Biochemist: The target is a YlxR domain-containing protein from Desulfurobacteriaceae: MRTCVGCKVKDETDKFIRYVEFEGKPLPDIARKLPGRGFNICPNFNCIKNFVKKRFKNKVSPEEVYEYTVKALKDYFLHLLSLSHKTGVTVIGQDNIKRLGEREGTLILALDLSEKTKKRLMKSSYLIVDNVFTSLEIGNALRKDRTIGAVFVERAGIGRKLREIGEKLQKLINSRR

The starting design is a 75-residue minibinder: MDSLIELALEAASLLARMEDYKDKKYRKKLRKRAKKLAQKLKKAAKEAKDKKEKEKWLSFYKQIDKAIEEEAKKQ

Structure prediction before any mutation:
């Protein structure tokens, strides 16, 4: 159990983004590997804002911390997507995804995919990562010579970690609308 | 200073990737990259004009280097 520095909510450790102090600024520690005292923050801009005001006033803006955090989450998510594909837990493309039966996993929808197509692929059992990556970025992560509009990652193997990171990423981005 | 934060973030990313990959050969490659990055961080920290900040940066580098070695010992 950990407590958010920004809002004081208590939750499981994996619900928070960890930060450590470096050079008077908070450094996002997405994988919880950096040494030093950790600060746990909900994946929410208001919580980042409160954290910065409490500990880093006049050292860094909340917007700067948000941007570093989003970049770190996006980079790590794409790494996990690439590894998910290498380890065989991805389903690529809308036709293949539509043919899936009952599955738990993460559905990744390119920001340049039509809203009609997105709605047809969504299921309540999926974690949705939407409007975060272009189809080119997704295709590059999958090592394809083309754009990829939709990919599903099963909740298995490295795909479980991808789901954790994806949830934080989507929540954080949505918190700024 | 932005470049120093970016170096620290890259080191953290490499540590995370070492945990994610089970292939010893690939993990060894990532460790070498992380060590090179940590040395760049150390060099940048040594060039700092503020002696108190320099000491903090060098302490952080040592902690990063230790974390790299700990991760490398895992199978």
């Amino acid at each position: 159990m950990r407590t958010c520095v920004g809002c004081k909510v208590k939750d499981e450790t994996d619900k928070f983004i960890r930060y450590v102090e470096f050079e008077g600024k908070p450094l996002p520690d997405i994988a919880r590997k950096l040494p030093g005292r950790g600060f746990n923050i909900c994946p929410n801009f208001n919580c980042i804002k409160n954290f910065v005001k409490k500990r880093f006033k006049n050292k860094v803006s909340p917007e700067e911390v948000y941007e570093y955090t989003v970049k770190a989450l996006k980079d790590y998510f794409l790494h996990l997507l690439s590894l998910s594909h290498k380890t065989g837990v991805t389903v690529i493309g809308q036709d293949n995804i539509k043919r899936l039966g009952e599955r738990e996993g993460t559905l990744i929808l390119a920001l340049d995919l039509s809203e009609k197509t997105k709605k047809r692929l969504m299921k309540s059992s999926y974690l949705i990562v939407d409007n975060v990556f272009t189809s080119l970025e997704i295709g590059n992560a999958l090592r394809k010579d083309r754009t990829i509009g939709a990919v599903f990652v099963e909740r298995a193997g490295i795909g479980r970690k991808l789901r954790e990171i994806g949830e934080k990423l989507q929540k954080l981005i949505n918190s700024r609308r | 200073m932005d470049s120093l934060i970016e170096l620290a973030l890259e080191a953290a990313s490499l540590l995370a990737r070492m945990e994610d990959y089970k292939d010893k050969k690939y993990r060894k490659k990532l460790r070498k990259r992380a060590k090179k990055l940590a040395q760049k961080l150390k060099k940048a920290a040594k060039e700092a004009k503020d002696k108190k900040e320099k000491e903090k940066w060098l302490s952080f580098y040592k902690q990063i280097d230790k974390a790299i070695e700990e991760e490398a010992k895992k199978q």

How does it sit?

Structural biologist: All structures and binding changes here are predicted, not measured. Along binder helix 1, I5, A8 and L9 cover the target's patch around F22, L27 and Y68, while D20 hydrogen-bonds to target Y76 and H79 and pairs with K161. From helix 3, W57 and F60 meet target F22. The best design so far is our template for each candidate.

Biochemist: Is Q63F with I64R favourable or unfavourable for binding?

Structural biologist: Unfavourable, by prediction. Both original residues rest against target P35, and this candidate cannot be placed reliably. A bulky ring and a charge may suit that small, nonpolar surface poorly.

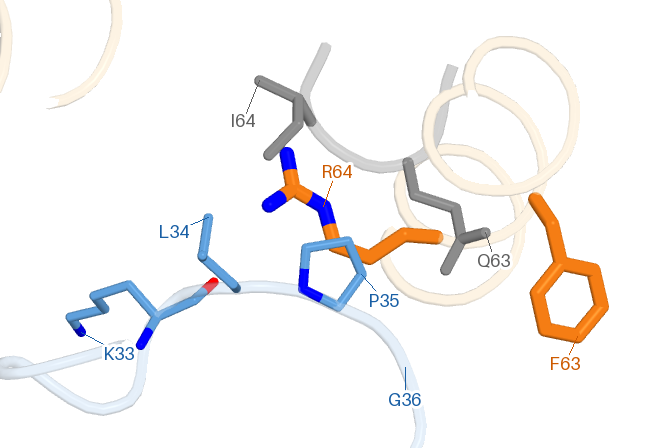
Q63F and I64R overlaid on the template's pose near target P35, with old side chains gray, new ones orange and target residues blue. In every panel, a dashed line is a polar contact in that particular model; the description keeps to bonds found in a majority of the models.

Biochemist: Is binding diminished with D2M and I64V?

Structural biologist: No, it is predicted to be undiminished, and the template stays. Methionine removes a negative charge near target E64, while valine shortens the side chain touching target P35. The pose is too uncertain to tell whether these effects cancel.

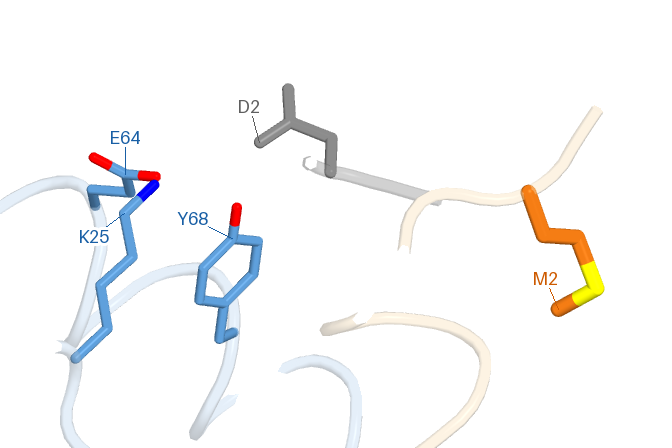
D2M overlaid on the template's pose near target E64.

Biochemist: How do A12V and A16L affect affinity?

Structural biologist: Predicted affinity decreases. The alanines touch target L34 and Y76, respectively. No dependable arrangement emerges, but larger side chains may hold helix 1 away from the surface.

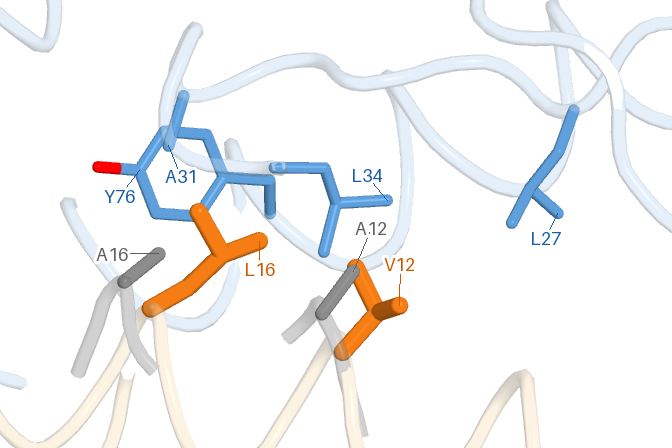
A12V and A16L near target L34 and Y76.

Biochemist: Are R17A and D20I favourable or unfavourable?

Structural biologist: Unfavourable, as modelled. Alanine removes most of the side chain touching target H79, and isoleucine cannot reproduce the aspartate's hydrogen bonds or salt bridge. Either loss could matter, though the new contacts are unresolved.

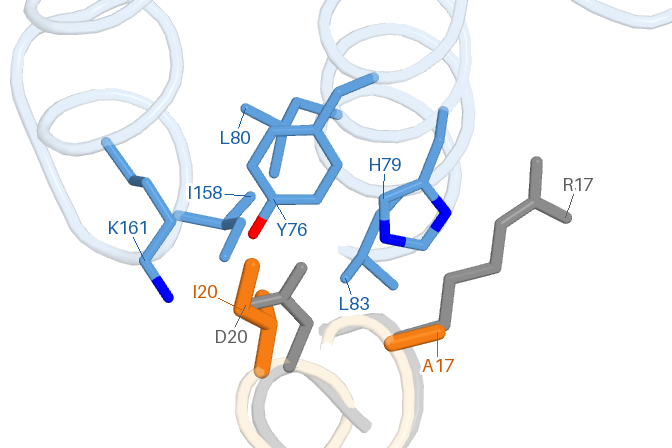
R17A and D20I overlaid on the template's pose near target Y76, H79 and K161.

Biochemist: Do L9I and A16R diminish binding?

Structural biologist: Yes, predicted binding is diminished, with no clear placement. Isoleucine branches closer to the backbone than the leucine touching target L27 and P28, and arginine may be too large for alanine's place against target Y76.

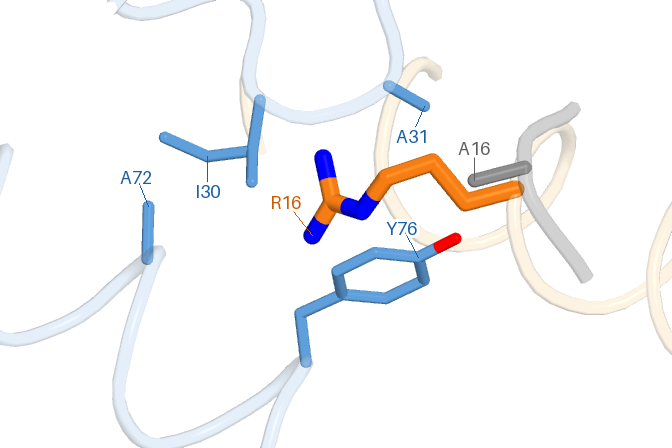
A16R near target A72 and Y76.

Biochemist: What do E19Q and Y21M do to affinity?

Structural biologist: Nothing discernible in the prediction, so neither is kept. Glutamine trades the salt bridge to target K33 for hydrogen bonds to K33 and Y76. Methionine retains tyrosine's contact with target L83 but loses H79. Gains and losses may balance.

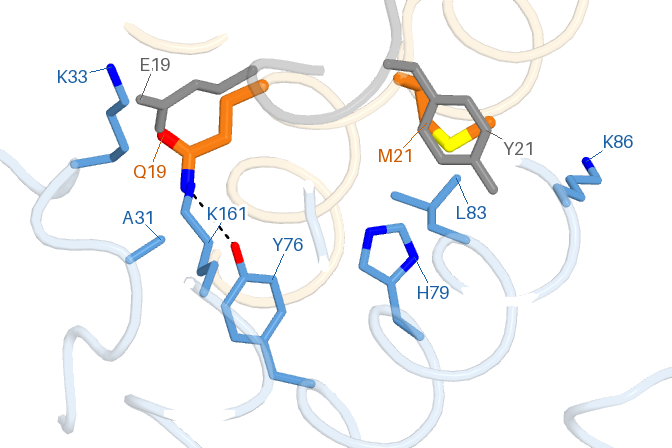
E19Q and Y21M near target K33, Y76, H79 and L83.

Biochemist: Is D2G with E19K favourable or unfavourable?

Structural biologist: The prediction is unfavourable. Glycine removes the charge near target E64, but lysine reverses the charge that pairs with target K33. Repulsion is plausible, although the docking is uncertain.

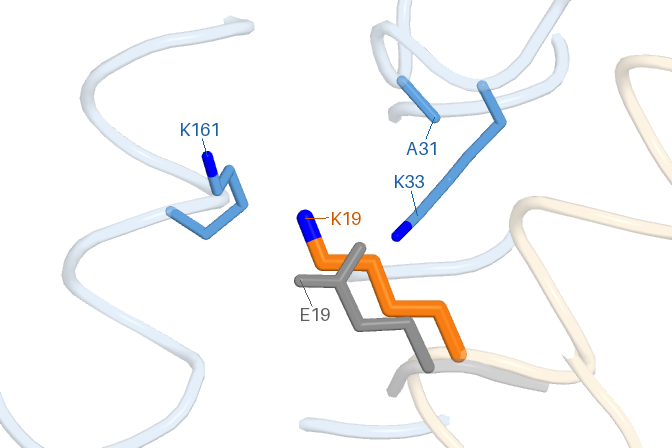
E19K near target K33 and K161.

Biochemist: Is binding diminished with A16I and F60V?

Structural biologist: Yes, modelled binding is diminished, and the pose is unsettled. Isoleucine adds bulk beside target Y76, while valine removes a ring that meets target F22. Each enlargement of binder A16 has fared worse, though always alongside another mutation.

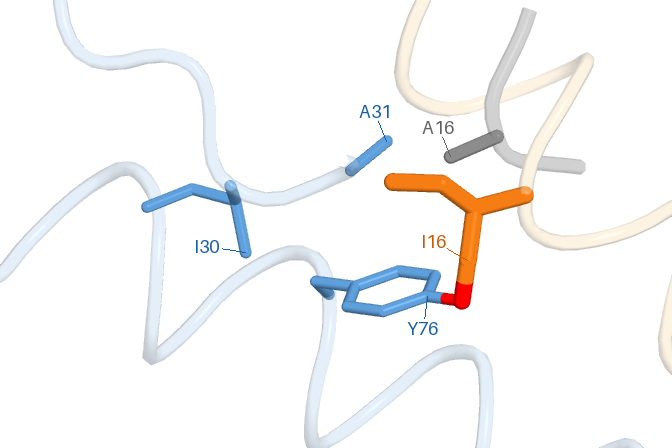
A16I near target A31 and Y76.

Biochemist: How does affinity respond to A8K and A12G?

Structural biologist: Computed affinity decreases. Lysine brings a long, charged chain where alanine touches target F22 and L27, and glycine removes the methyl against target L34. Both could spoil nonpolar packing, but no reliable structure confirms it.

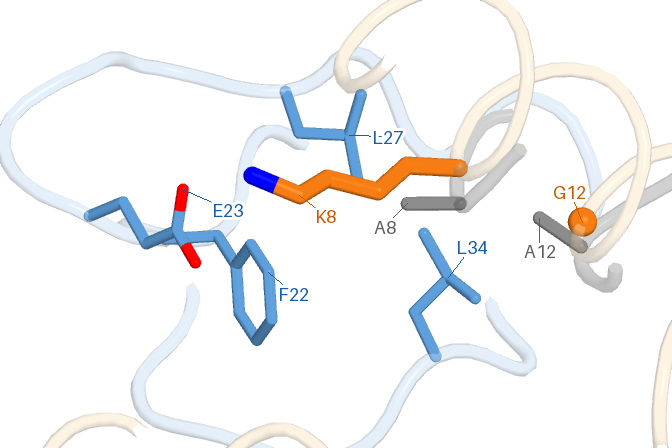
A8K and A12G near target F22, L27 and L34.

Biochemist: Are E19R and Q63N favourable or unfavourable?

Structural biologist: Unfavourable, the prediction says, with the geometry in doubt. Arginine, like lysine, puts a positive charge by target K33 and may repel it. Asparagine shortens the side chain reaching target P35.

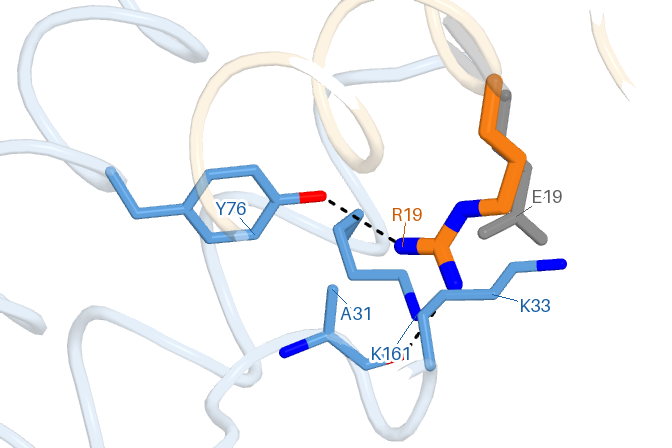
E19R near target K33 and Y76.

Biochemist: Do R17K and E19Q diminish binding?

Structural biologist: No, predicted binding is greatly enhanced, and this becomes the template. Lysine keeps the contact with target H79 and adds a salt bridge to target D75, which also hydrogen-bonds to binder S13. Glutamine gives up the salt bridge but still touches target K33 and hydrogen-bonds to Y76. E19Q also appears in a neutral candidate, which hints at a role for K17, but neither mutation is tested alone.

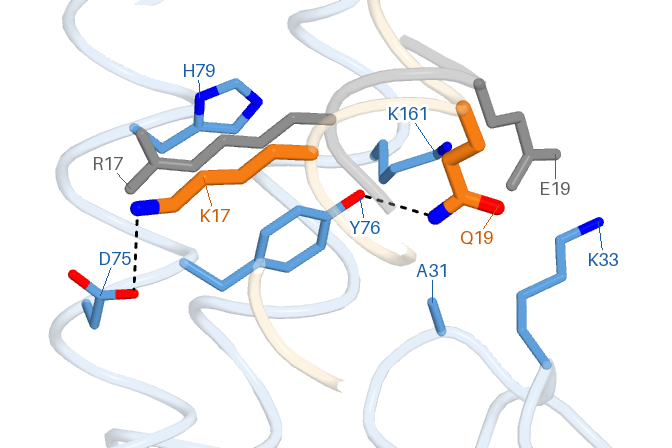
R17K and E19Q near target K33, D75, Y76 and H79.

Biochemist: What is the effect of A8G and I64Y on affinity?

Structural biologist: Predicted affinity increases greatly, so both join the template. Glycine only grazes target F22 and L27, where alanine rested, and tyrosine meets target L34 instead of P35. Binder L41 now reaches target F22, while binder K56 and W57 engage target E21. Losing the methyl may let the helices settle differently, but tyrosine could equally contribute.

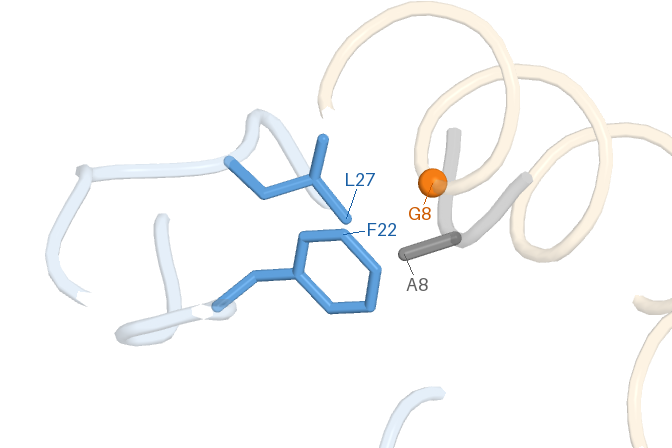
A8G near target F22 and L27.

Biochemist: Is I5W with W57S favourable or unfavourable?

Structural biologist: Unfavourable, as computed. The new tryptophan keeps target K25 and Y68 and adds F22, P26 and L27. Serine, however, gives up the packing across target E21, F22 and E23, and binder Y61 loses its hold on the latter two. Those losses may outweigh the gain.

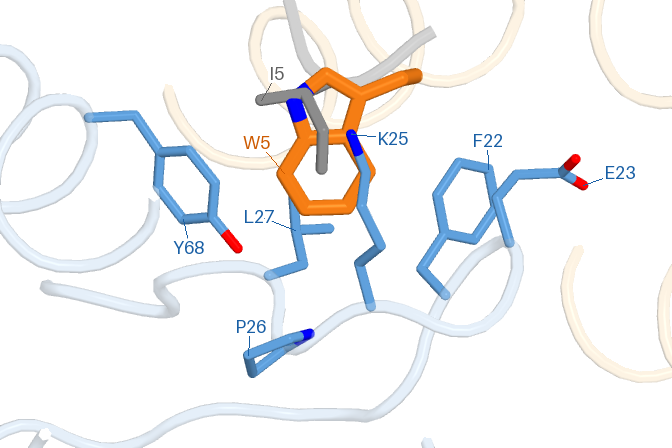
I5W near target F22, K25, L27 and Y68.

Biochemist: Is binding diminished with M1F and G8A?

Structural biologist: Yes, sharply, in the prediction. Phenylalanine reaches target Y68, whereas methionine had no lasting partner, and alanine again meets target F22 and L27. Yet binder W57 loses target E21, and binder Y61 loses target F22 and E23. That fits the idea that glycine lets helix 3 settle, without proving it.

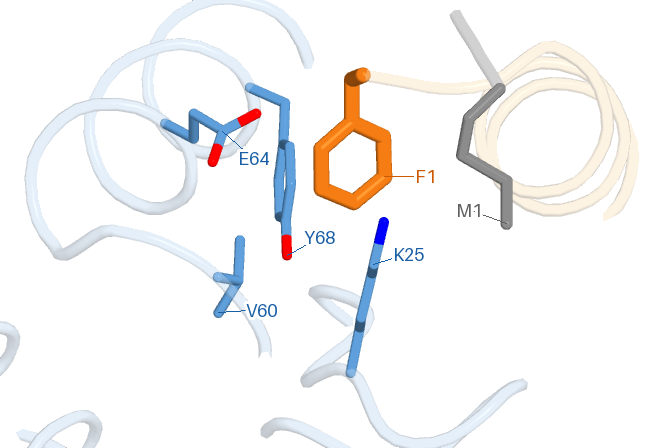
M1F near target E64 and Y68, with the template overlaid on the new pose.

Biochemist: How do I5W and E53L affect affinity?

Structural biologist: Modelled affinity decreases steeply. Binder position 53 makes no consistent target contact either way. Tryptophan again broadens the contacts at position 5, and binder Y61 again disengages, even with W57 present. The added bulk may shift the binder, though an indirect effect of E53L remains possible.

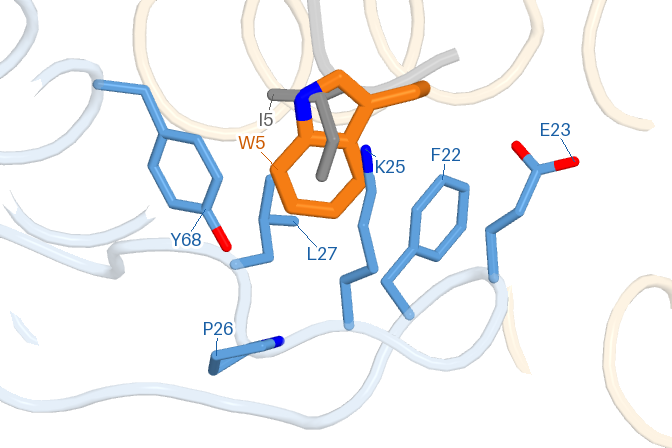
I5W near target F22, P26 and Y68.

Biochemist: Are D20V and A67I favourable or unfavourable?

Structural biologist: Strongly unfavourable, by prediction. Valine touches target Y76, L80, L83 and I158, and isoleucine reaches target P35 where alanine only brushed K33. The added nonpolar contact apparently cannot replace the aspartate's hydrogen bonds and salt bridge, although A67I may share the blame.

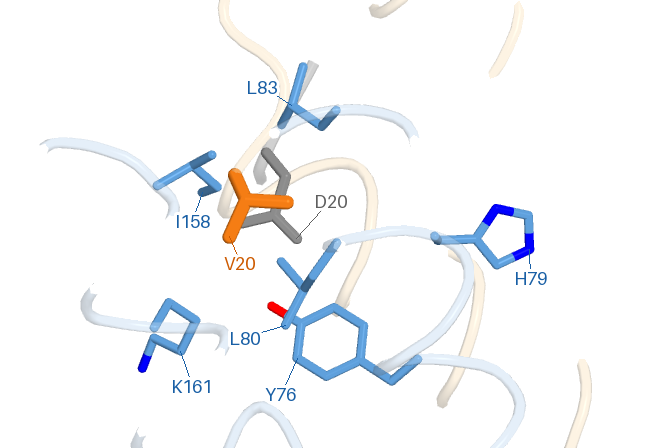
D20V near target Y76, H79, L83 and K161.

Biochemist: Do L9D and E71Y diminish binding?

Structural biologist: Yes, expected binding is greatly diminished, and no trustworthy pose emerges. Aspartate puts a charge where leucine meets target L27, P28 and Y68, probably a costly place to bury it. Tyrosine cannot keep glutamate's salt bridge to target K33.

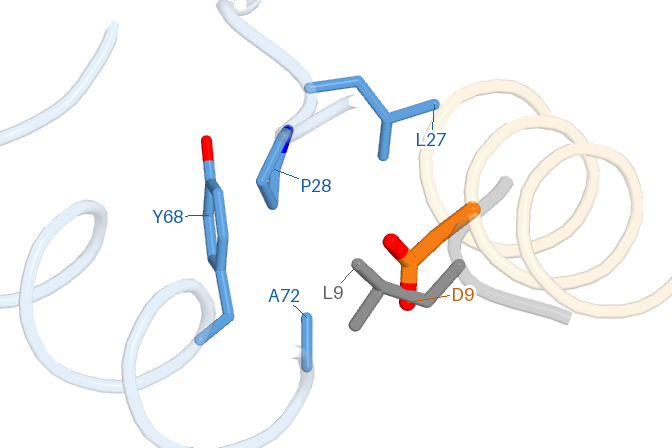
L9D overlaid on the template's pose near target L27, P28 and Y68.

Biochemist: What happens to affinity with D20V and W57N?

Structural biologist: Predicted affinity decreases greatly. Valine removes the polar links to target Y76, H79 and K161, and asparagine removes the broad ring covering target E21, F22 and E23. The new contacts are uncertain, but two separate anchors are probably weakened.

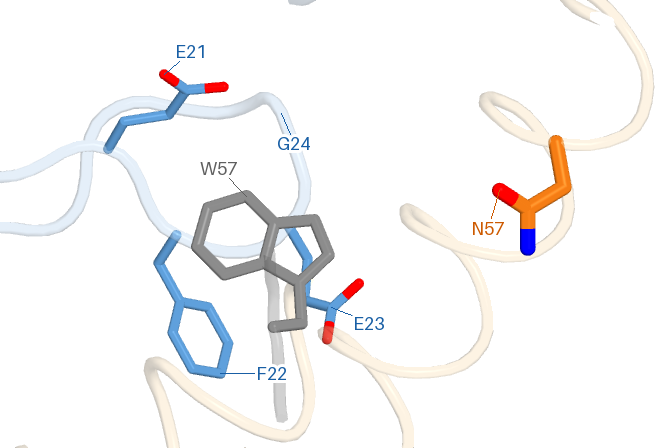
W57N overlaid on the template's pose near target E21, F22 and E23.

Biochemist: Which design is best overall?

Structural biologist: The template carrying A8G, R17K, E19Q and I64Y, predicted to bind far better than the start, with a confidently modelled interface: MDSLIELGLEAASLLAKMQDYKDKKYRKKLRKRAKKLAQKLKKAAKEAKDKKEKEKWLSFYKQYDKAIEEEAKKQ

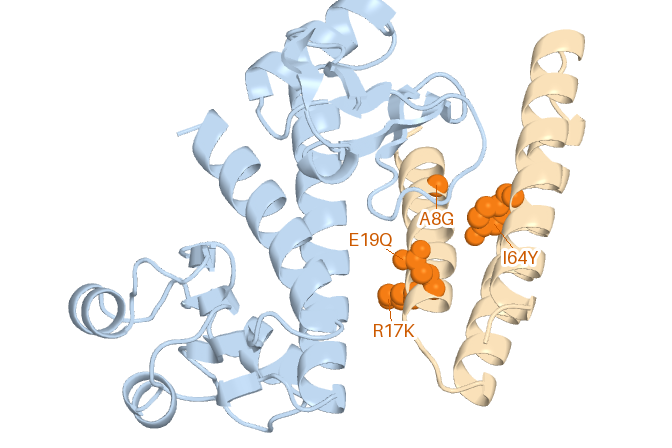
The final complex, with the target pale blue, the binder pale orange and side chains that differ from the start as orange spheres.

Biochemist: What does this target want from a binder?

Structural biologist: The mutations come in pairs, so individual preferences are inferences. On binder helix 1, the predictions favor medium-sized hydrophobic residues at 5 and 9, glycine at 8, and alanines at 12 and 16. Further along, they favor polar side chains: lysine at 17 by target H79, glutamine at 19 by target K33, and aspartate at 20 linking target Y76, H79 and K161. On helix 3, they favor aromatic rings, with W57, F60 and Y61 around target F22, and Y64 against target L34.

They disfavor charge at binder positions 8 and 9, extra bulk at 5 and 16, a positive residue at 19, a hydrophobic one at 20, and a small one at 57. Extra local packing seems a poor trade when it costs the aspartate's polar network or helix 3's hold around target F22.